A tyrosine on a strand of the Hypervirulence associated protein TUDOR domain-containing protein, from Acetobacteraceae, was the landmark of our target site. The site also took in the target's last strand, a short helix and the loop at its N-terminus. Every effect we describe rested on a model's assessment of a predicted interface, so structures and outcomes alike were computed, not measured.

Our target was: MPSQTFQIGDIVSWNSEAGYVSGRIRAIHTEPFLVNGYQHHATSEHPQYEIESLKTSHIAFHKGTALTLVE

Our starting binder, a nanobody, was: QLQLQESGPGLVKPSETLSLTCTVSGGSVSASDSLWGWIRQPPGKGLEWIGHIIHVELAFYNPSLENRVTISVDTSKNQFSLKLSSVTAADTAVYYCARGRLKPGRRAGMDVRGQGTLVTVSS

Folding the sequences together gives this model.
């Protein structure tokens, strides 16, 4: 089965070191980008999602295969 | 094995608040990989999602009900609850509590459901 695709505004959850946490997708990266000097290898076929954590406002980046659509 | 049991009054008067509790056994209402929800089935109609709560405090509601609905968790009793205010006859339904699991790469969905409890809104 192909993985779920996600849209800006979706609420998603992922497994962190502290257990599952949730956030809102605020951007979708389809080209390589830098975060604190580290390059993330997003492509159109394998996008990475920029997510603001709902509880902490921490910004996370994940491939769609790591995310569960919650809302 | 996880079990869910609805409890609360079966008869509610119009304009009052419908209040139900779901008791969770064989699992924890605070488990980070789970969401806890309420659905209902009015007589002769399909299932309608009311809402769900995740991480104890983060609730999401059906937009058609969101101004009248509250879902909350009581971790000390391992329960979660539904309050639906200002009820009318249209709120008569079988109400079910439910658990869903987070599944990476997928949409969360409900995989365990209680037996259901009929709530009738009538004078």
């Amino acid at each position: 089965m192909p993985s779920q695709t996600f849209q800006i505004g979706d609420i998603v959850s992922w497994n962190s070191e502290a257990g599952y946490v949730s956030g809102r997708i605020r951007a979708i990266h389809t080209e390589p980008f830098l975060v604190n000097g580290y390059q993330h290898h997003a492509t159109s076929e394998h996008p990475q999602y920029e997510i603001e954590s709902l509880k902490t406002s921490h910004i996370a980046f994940h491939k769609g295969t790591a995310l569960t659509l919650v809302e | 094995q996880l079990q869910l049991q609805e409890s609360g009054p079966g008869l509610v008067k119009p304009s009052e608040t419908l209040s139900l509790t779901c008791t969770v056994s064989g699992g924890s209402v605070s488990a980070s990989d789970s969401l806890w929800g309420w659905i209902r089935q009015p007589p002769g109609k399909g299932l309608e999602w009311i809402g769900h709560i995740i991480h104890v405090e983060l609730a999401f509601y059906n937009p058609s009900l969101e101004n009248r609905v509250t879902i909350s968790v009581d971790t000390s009793k391992n329960q979660f609850s539904l309050k639906l205010s200002s009820v009318t006859a249209a709120d008569t339904a079988v109400y079910y509590c439910a658990r869903g699991r987070l599944k990476p790469g997928r949409r969360a969905g409900m995989d365990v459901r209680g037996q259901g409890t009929l709530v009738t809104v009538s004078s």

We numbered each chain sequentially, without an antibody scheme. At the outset, the binder's CDR1 lay against that tyrosine, target Y20, CDR2 reached target V70 and its surroundings, and CDR3 made backbone hydrogen bonds around target L67 and L69.

## Design 1: R107V

Our model estimated that R107V, in CDR3, diminished binding relative to the start. The arginine had rested against target L69, whereas with valine the model could not place the binder reliably. Perhaps a short, branched side chain could not replace arginine's long hydrocarbon stem. We kept R107.

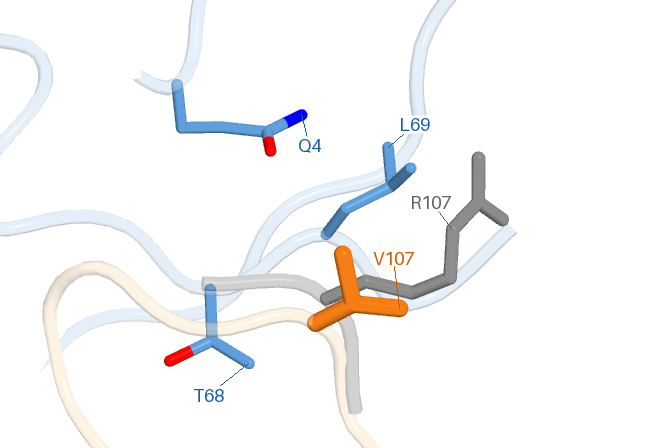
R107V is shown near target Q4, T68 and L69, with the old side chain gray, the new one orange and target residues blue. The close-ups each come from a single predicted structure, whose polar contacts are dashed; some don't hold up in repeat predictions, and the text doesn't count them.

## Design 2: F60W

Upon F60W, in CDR2, the complex was predicted to form about as readily. Phenylalanine had touched target I11, V70 and E71, and tryptophan added target L54. The larger ring apparently fitted, but its extra reach brought no clear benefit, so F60 stayed.

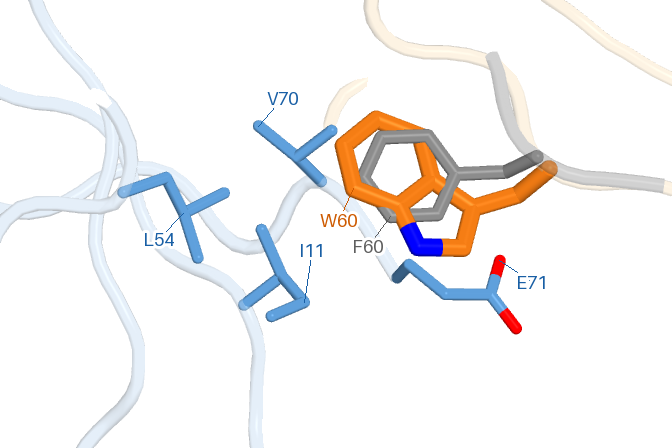
F60W is shown with target I11, L54, V70 and E71.

## Design 3: S32T

Under the S32T variant, in CDR1, the modelled interaction was essentially unaffected. Threonine, which shares serine's hydroxyl, preserved the contact with target Y20 and the hydrogen bond to its backbone, and also reached target G19. Elsewhere, binder G105 lost its backbone bond to target T65. The start remained the best design so far.

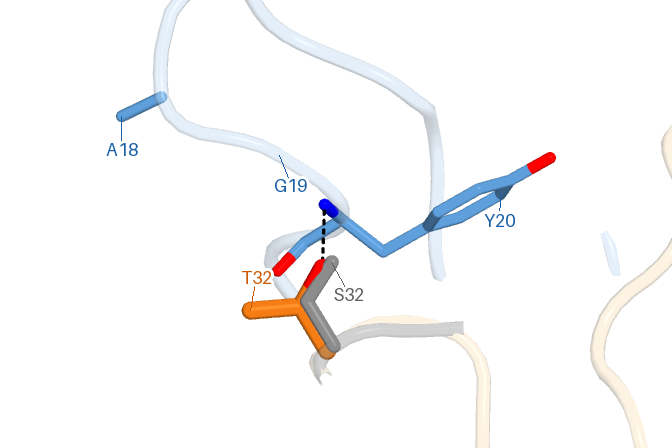
S32T appears beside target A18, G19 and Y20.

## Design 4: K103Q and G105H

For K103Q with G105H, both in CDR3, the model expected binding to fall. The backbone of K103 had bonded to target T68, and that of G105 to target Q4, T65 and L67. The variant had no dependable pose, and we could not separate the two mutations' effects. Neither was kept.

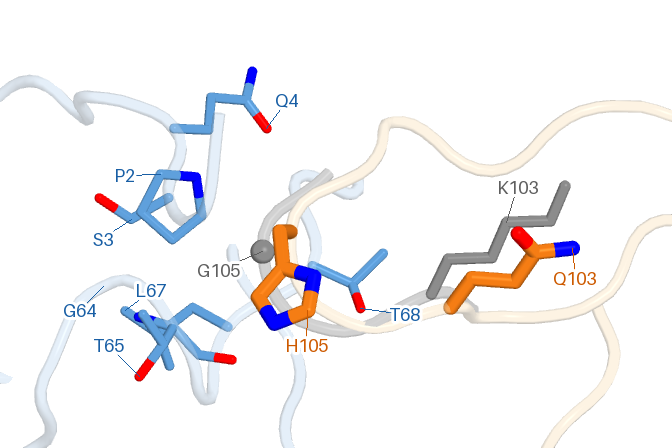
K103Q and G105H are shown with target P2, S3, Q4, G64, T65, L67 and T68.

## Design 5: I54L

Our model estimated that I54L, in CDR2, boosted binding. Both side chains sat against target V70, and binder G105 lost its bond to target T65, so the contacts did not explain the gain. Leucine branches farther from the backbone and may have settled more comfortably against the valine. This became the best design so far.

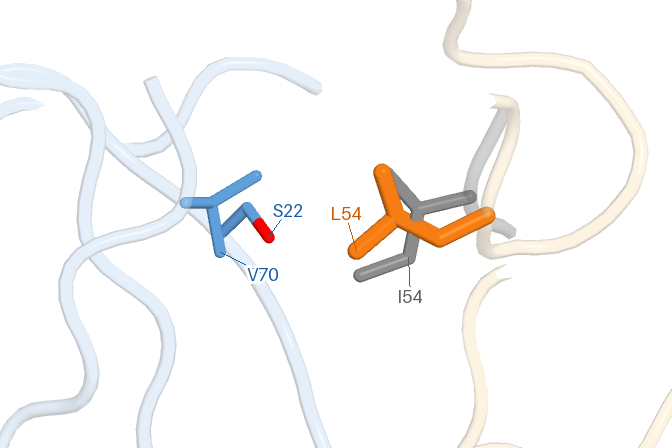
I54L appears with target S22 and V70.

## Design 6: H52L and G105L

Upon H52L in CDR2 and G105L in CDR3, the complex was predicted to form far less readily. H52 had hydrogen-bonded to the backbone of target V70, which a leucine side chain cannot do, and G105 had bonded to target Q4 and L67. No trustworthy pose emerged, and either mutation could have been responsible. We dropped both.

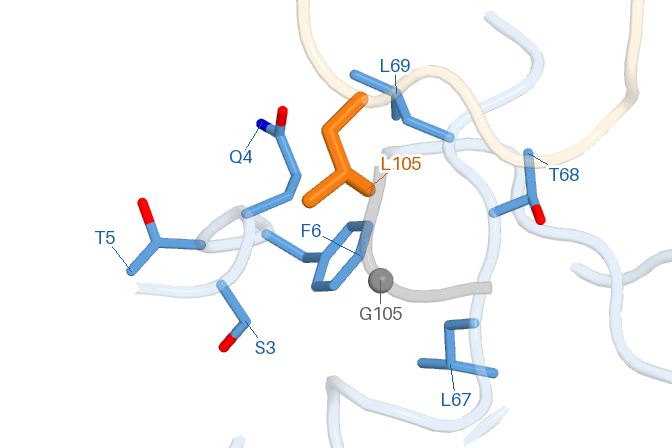
G105L is laid onto the earlier design's pose, near target S3, Q4, F6, L67 and L69.

## Design 7: S32G

Under the S32G variant, in CDR1, the predicted interaction was favoured. Serine had touched target G19 and Y20 and bonded to the Y20 backbone, while glycine only grazed Y20. Meanwhile, binder L35 gained contact with target V70 as binder F60 lost it. Glycine's flexibility may have let the loop resettle, outweighing the lost hydrogen bond. We carried S32G forward with I54L.

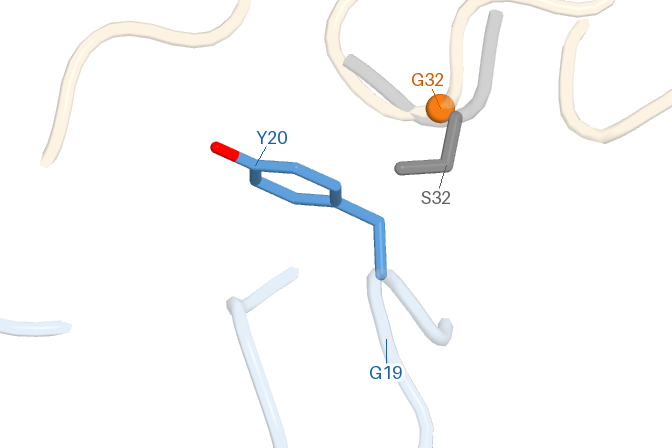
S32G is shown beside target G19 and Y20.

## Design 8: G105W

For G105W, in CDR3, the model expected binding to fall. Tryptophan spread across target S3, Q4, F6, G64 and T65 and retained the backbone bond to target L67. However, the bond to target Q4 disappeared, as did binder L35's contact with target V70. The added packing seemingly could not make up for disturbing the loop, and G105 stayed.

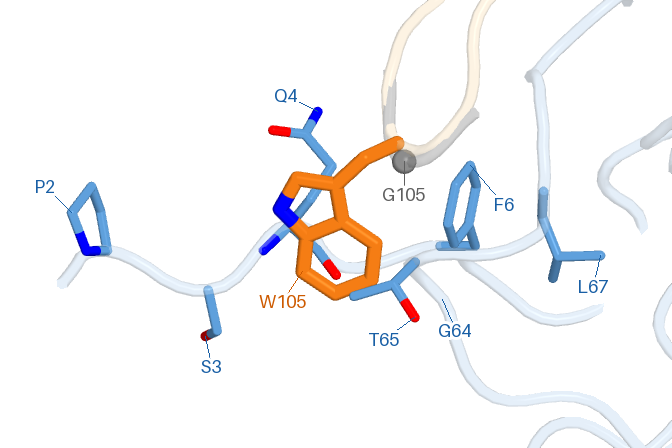
G105W appears among target P2, S3, Q4, F6, G64, T65 and L67.

## Design 9: P104Y

Our model estimated that P104Y, in CDR3, greatly diminished binding. Proline had rested on A66 in the target's short helix, and the variant could not be placed with confidence. Proline's ring may have shaped the loop for the backbone bonds on either side, or tyrosine may simply have been too large. We retained P104.

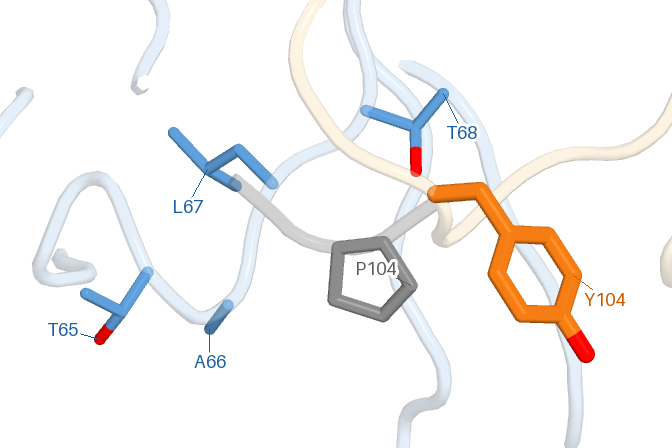
P104Y is laid onto the earlier design's pose, beside target T65, A66, L67 and T68.

## Design 10: G105Y

Upon G105Y, the modelled complex formed less readily. Tyrosine kept the backbone bonds to target Q4 and L67 and added contacts with target S3, F6, G64 and T65, so the contacts alone offered no explanation. One possibility was that this part of CDR3 took a shape that glycine adopts most easily. Glycine remained.

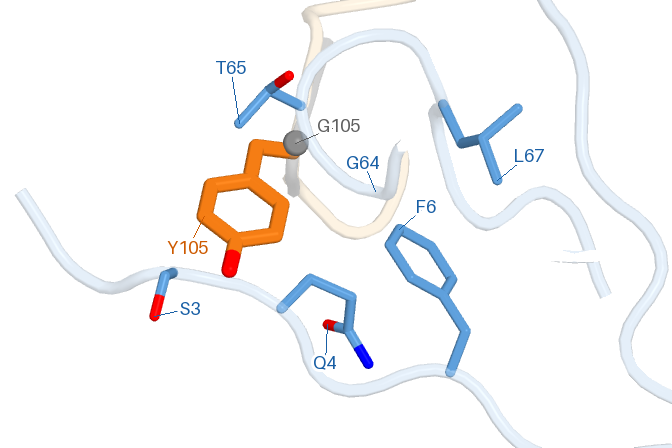
G105Y is shown with target S3, Q4, F6, G64, T65 and L67.

## Design 11: D33A

Under the D33A variant, in CDR1, the computed interaction was about the same. Alanine lay against target Y20, as aspartate had, suggesting that this contact did not depend on the negative charge. With no clear gain, D33 stayed.

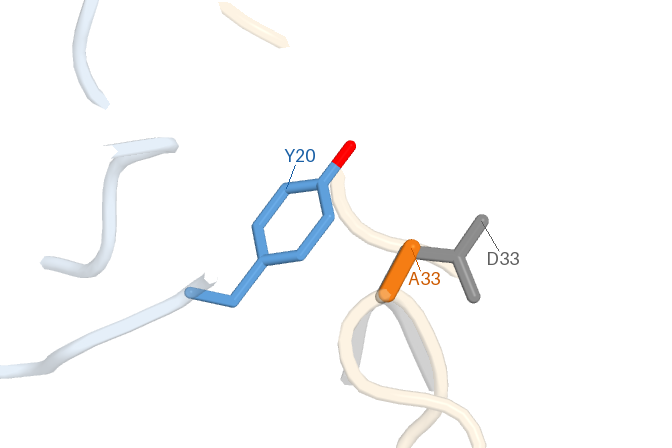
D33A appears next to target Y20.

## Design 12: L102I

For L102I, in CDR3, the model expected binding to fall. Both isomers touched target S13, Y20 and T68, so no lost contact accounted for the result. Isoleucine's branch next to the backbone may have suited this strand surface less well. We kept leucine.

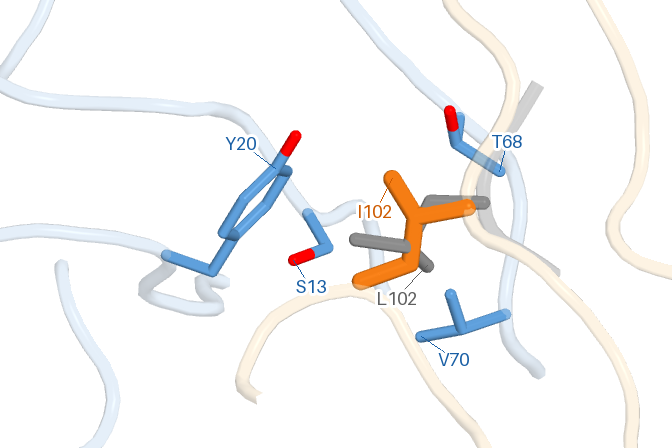
L102I is shown with target S13, Y20, T68 and V70.

## Design 13: L54I and K103I

Our model estimated that L54I in CDR2 with K103I in CDR3 sharply diminished binding. Binder position 54 still met target V70, and the backbone at 103 still bonded to target T68, although binder F60 replaced L35 against V70. Undoing the favourable I54L plausibly contributed, but the share due to K103I was unresolved. Neither mutation went forward.

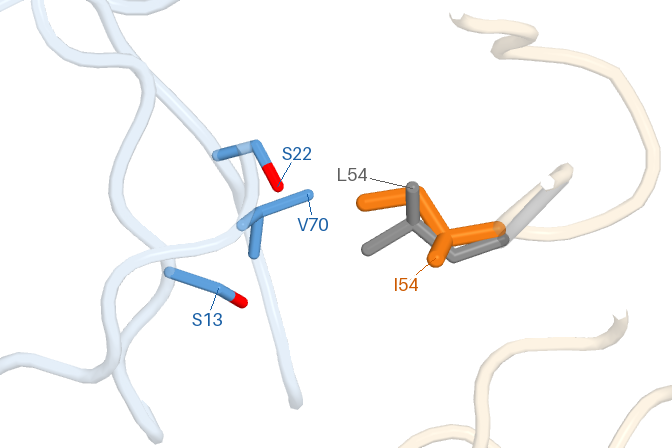
L54I appears with target S13, S22 and V70.

## Design 14: G105D

Upon G105D, the complex was predicted to form much less readily. Glycine had bonded to the backbones of target Q4 and L67, while aspartate left the model without a convincing pose. Besides restricting the loop, it may have brought a negative charge uncomfortably near the target's backbone carbonyls. We kept G105.

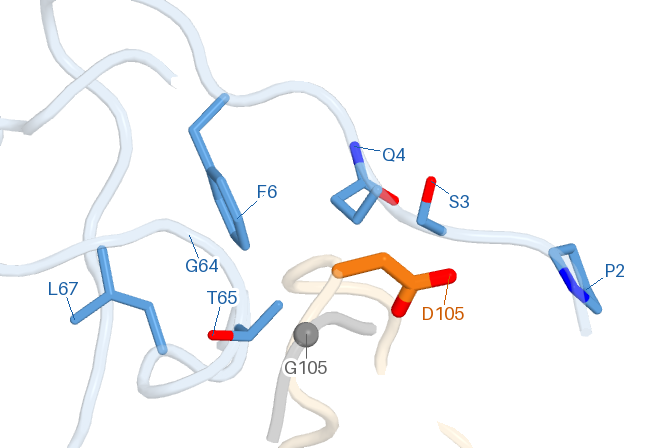
G105D is laid onto the earlier design's pose, among target P2, S3, Q4, F6, G64, T65 and L67.

## Design 15: L102Y

Under the L102Y variant, the modelled interaction was strongly disfavoured. Leucine had nestled against target S13, Y20 and T68, but with tyrosine the binder's placement was uncertain. The hydroxyl at the ring's tip might have lacked room or a hydrogen-bonding partner there. The best design so far was unchanged.

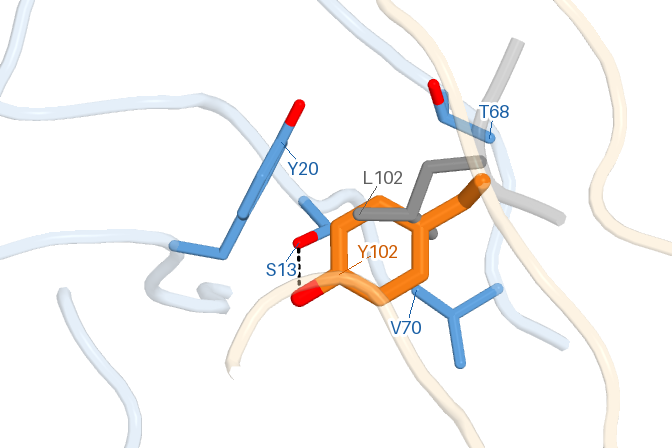
L102Y is shown near target S13, Y20, T68 and V70.

## Design 16: L58N and G105N

For L58N in CDR2 with G105N in CDR3, the model expected binding to fall steeply. Binder L58 had made a hydrophobic contact with target L54, whereas N58 merely brushed target S22. Binder N105 kept the backbone bonds, touched target S3 and T65, and added a bond to the backbone of target Q4.

Elsewhere, binder H55 lost its bond to target S22, and binder F60 replaced L35 against target V70. Either a loosened CDR2 or the loss of glycine could have been costly, and we kept neither mutation.

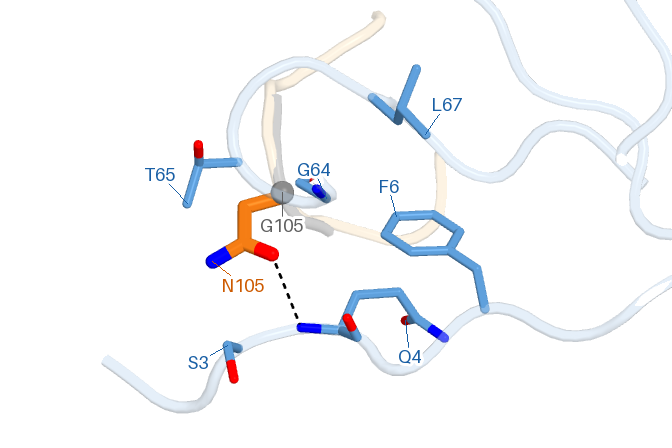
G105N appears with target S3, Q4, F6, G64, T65 and L67.

## Design 17: L54N and F60R

Our model estimated that L54N with F60R, both in CDR2, greatly diminished binding. Binder L54 had covered target V70, and F60 had leaned on target I11 and E71. The variant gave no reliable pose. Polar and charged side chains probably suited this largely hydrophobic patch poorly, though we could not apportion the loss. Both were discarded.

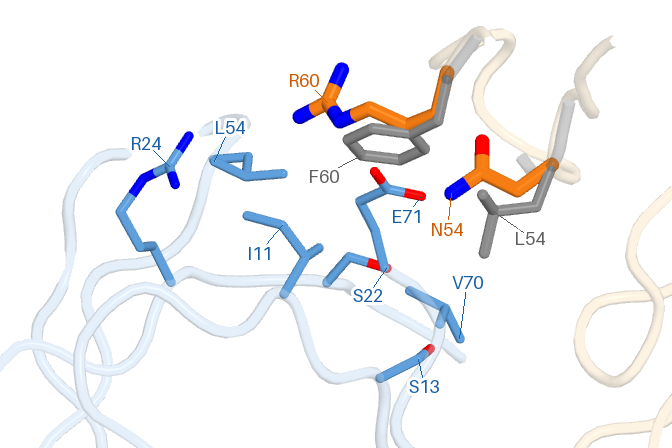
L54N and F60R are laid onto the earlier design's pose, near target I11, S22, R24, L54, V70 and E71.

## Design 18: L102F and R106Y

Upon L102F and R106Y, both in CDR3, the complex was predicted to form more readily. F102 kept leucine's contacts with target S13, Y20 and T68 and extended to target V70, offering a ring without tyrosine's hydroxyl. Y106 preserved the backbone bond to target L69 and added packing against target P2 and S3, as aromatic rings often do beside proline. Either or both could have helped, and we carried them forward together.

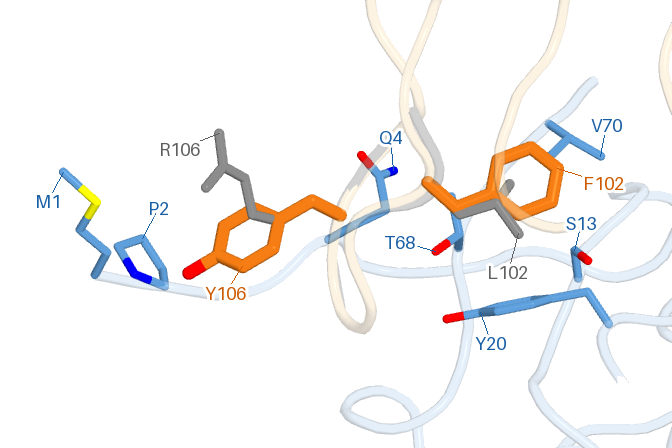
L102F and R106Y are shown with target M1, P2, Q4, S13, Y20, T68 and V70.

## Design 19: K103I and Y106R

Under the variant combining K103I and Y106R, the predicted interaction was disfavoured. The backbone bonds to target T68 and L69 survived, but arginine gave up tyrosine's contacts with target P2 and S3. That was consistent with a useful role for Y106, although a branched residue at 103 might also have hindered the loop. We kept neither mutation.

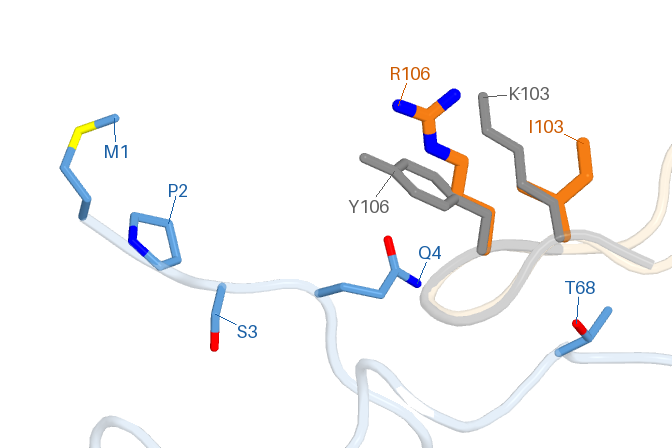
K103I and Y106R appear with target M1, P2, S3, Q4 and T68.

## The final design

The best design overall was design 18, carrying S32G, I54L, L102F and R106Y. Its predicted binding was far better than that of the start, and the model was moderately confident in its interface.

Its sequence was: QLQLQESGPGLVKPSETLSLTCTVSGGSVSAGDSLWGWIRQPPGKGLEWIGHILHVELAFYNPSLENRVTISVDTSKNQFSLKLSSVTAADTAVYYCARGRFKPGYRAGMDVRGQGTLVTVSS

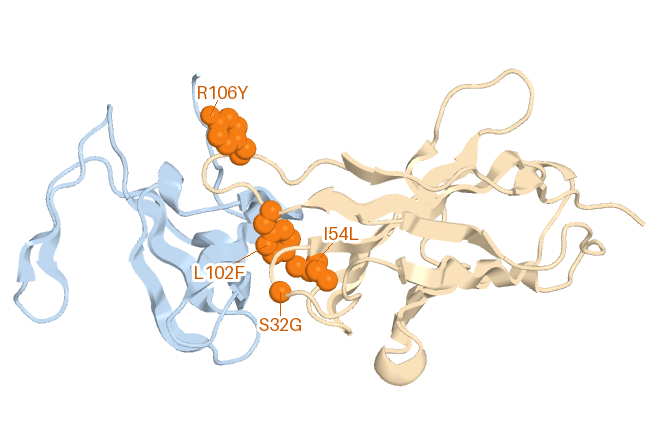
The whole final complex shows the target in pale blue and the binder in pale orange, with side chains that differ from the start as orange spheres.

So what did this target want from a binder? The predictions favoured a CDR3 whose backbone, at positions 103, 105, 106 and 108, hydrogen-bonded to target Q4 and L67 through L69. They preferred proline at 104, glycine at 105 and arginine over valine at 107. Phenylalanine at 102 and tyrosine at 106 were favoured as a pair, and lysine at 103 was only ever changed alongside another residue.

In CDR2, the predictions favoured hydrophobic cover for target I11, L54 and V70, with leucine at binder positions 54 and 58 and an aromatic ring at 60. Binder H52 and H55 supplied hydrogen bonds, although neither they nor L58 were tested alone. In CDR1, glycine was preferred at 32, position 33 needed no charge, and L35 joined the packing on target V70.

The changes to avoid, by these predictions, were isoleucine or tyrosine at 102, tyrosine at 104 and, more tentatively, polar replacements for CDR2's hydrophobic residues. Most consistently, every design that put a side chain at binder position 105 was predicted to bind worse, even when it touched more of the target.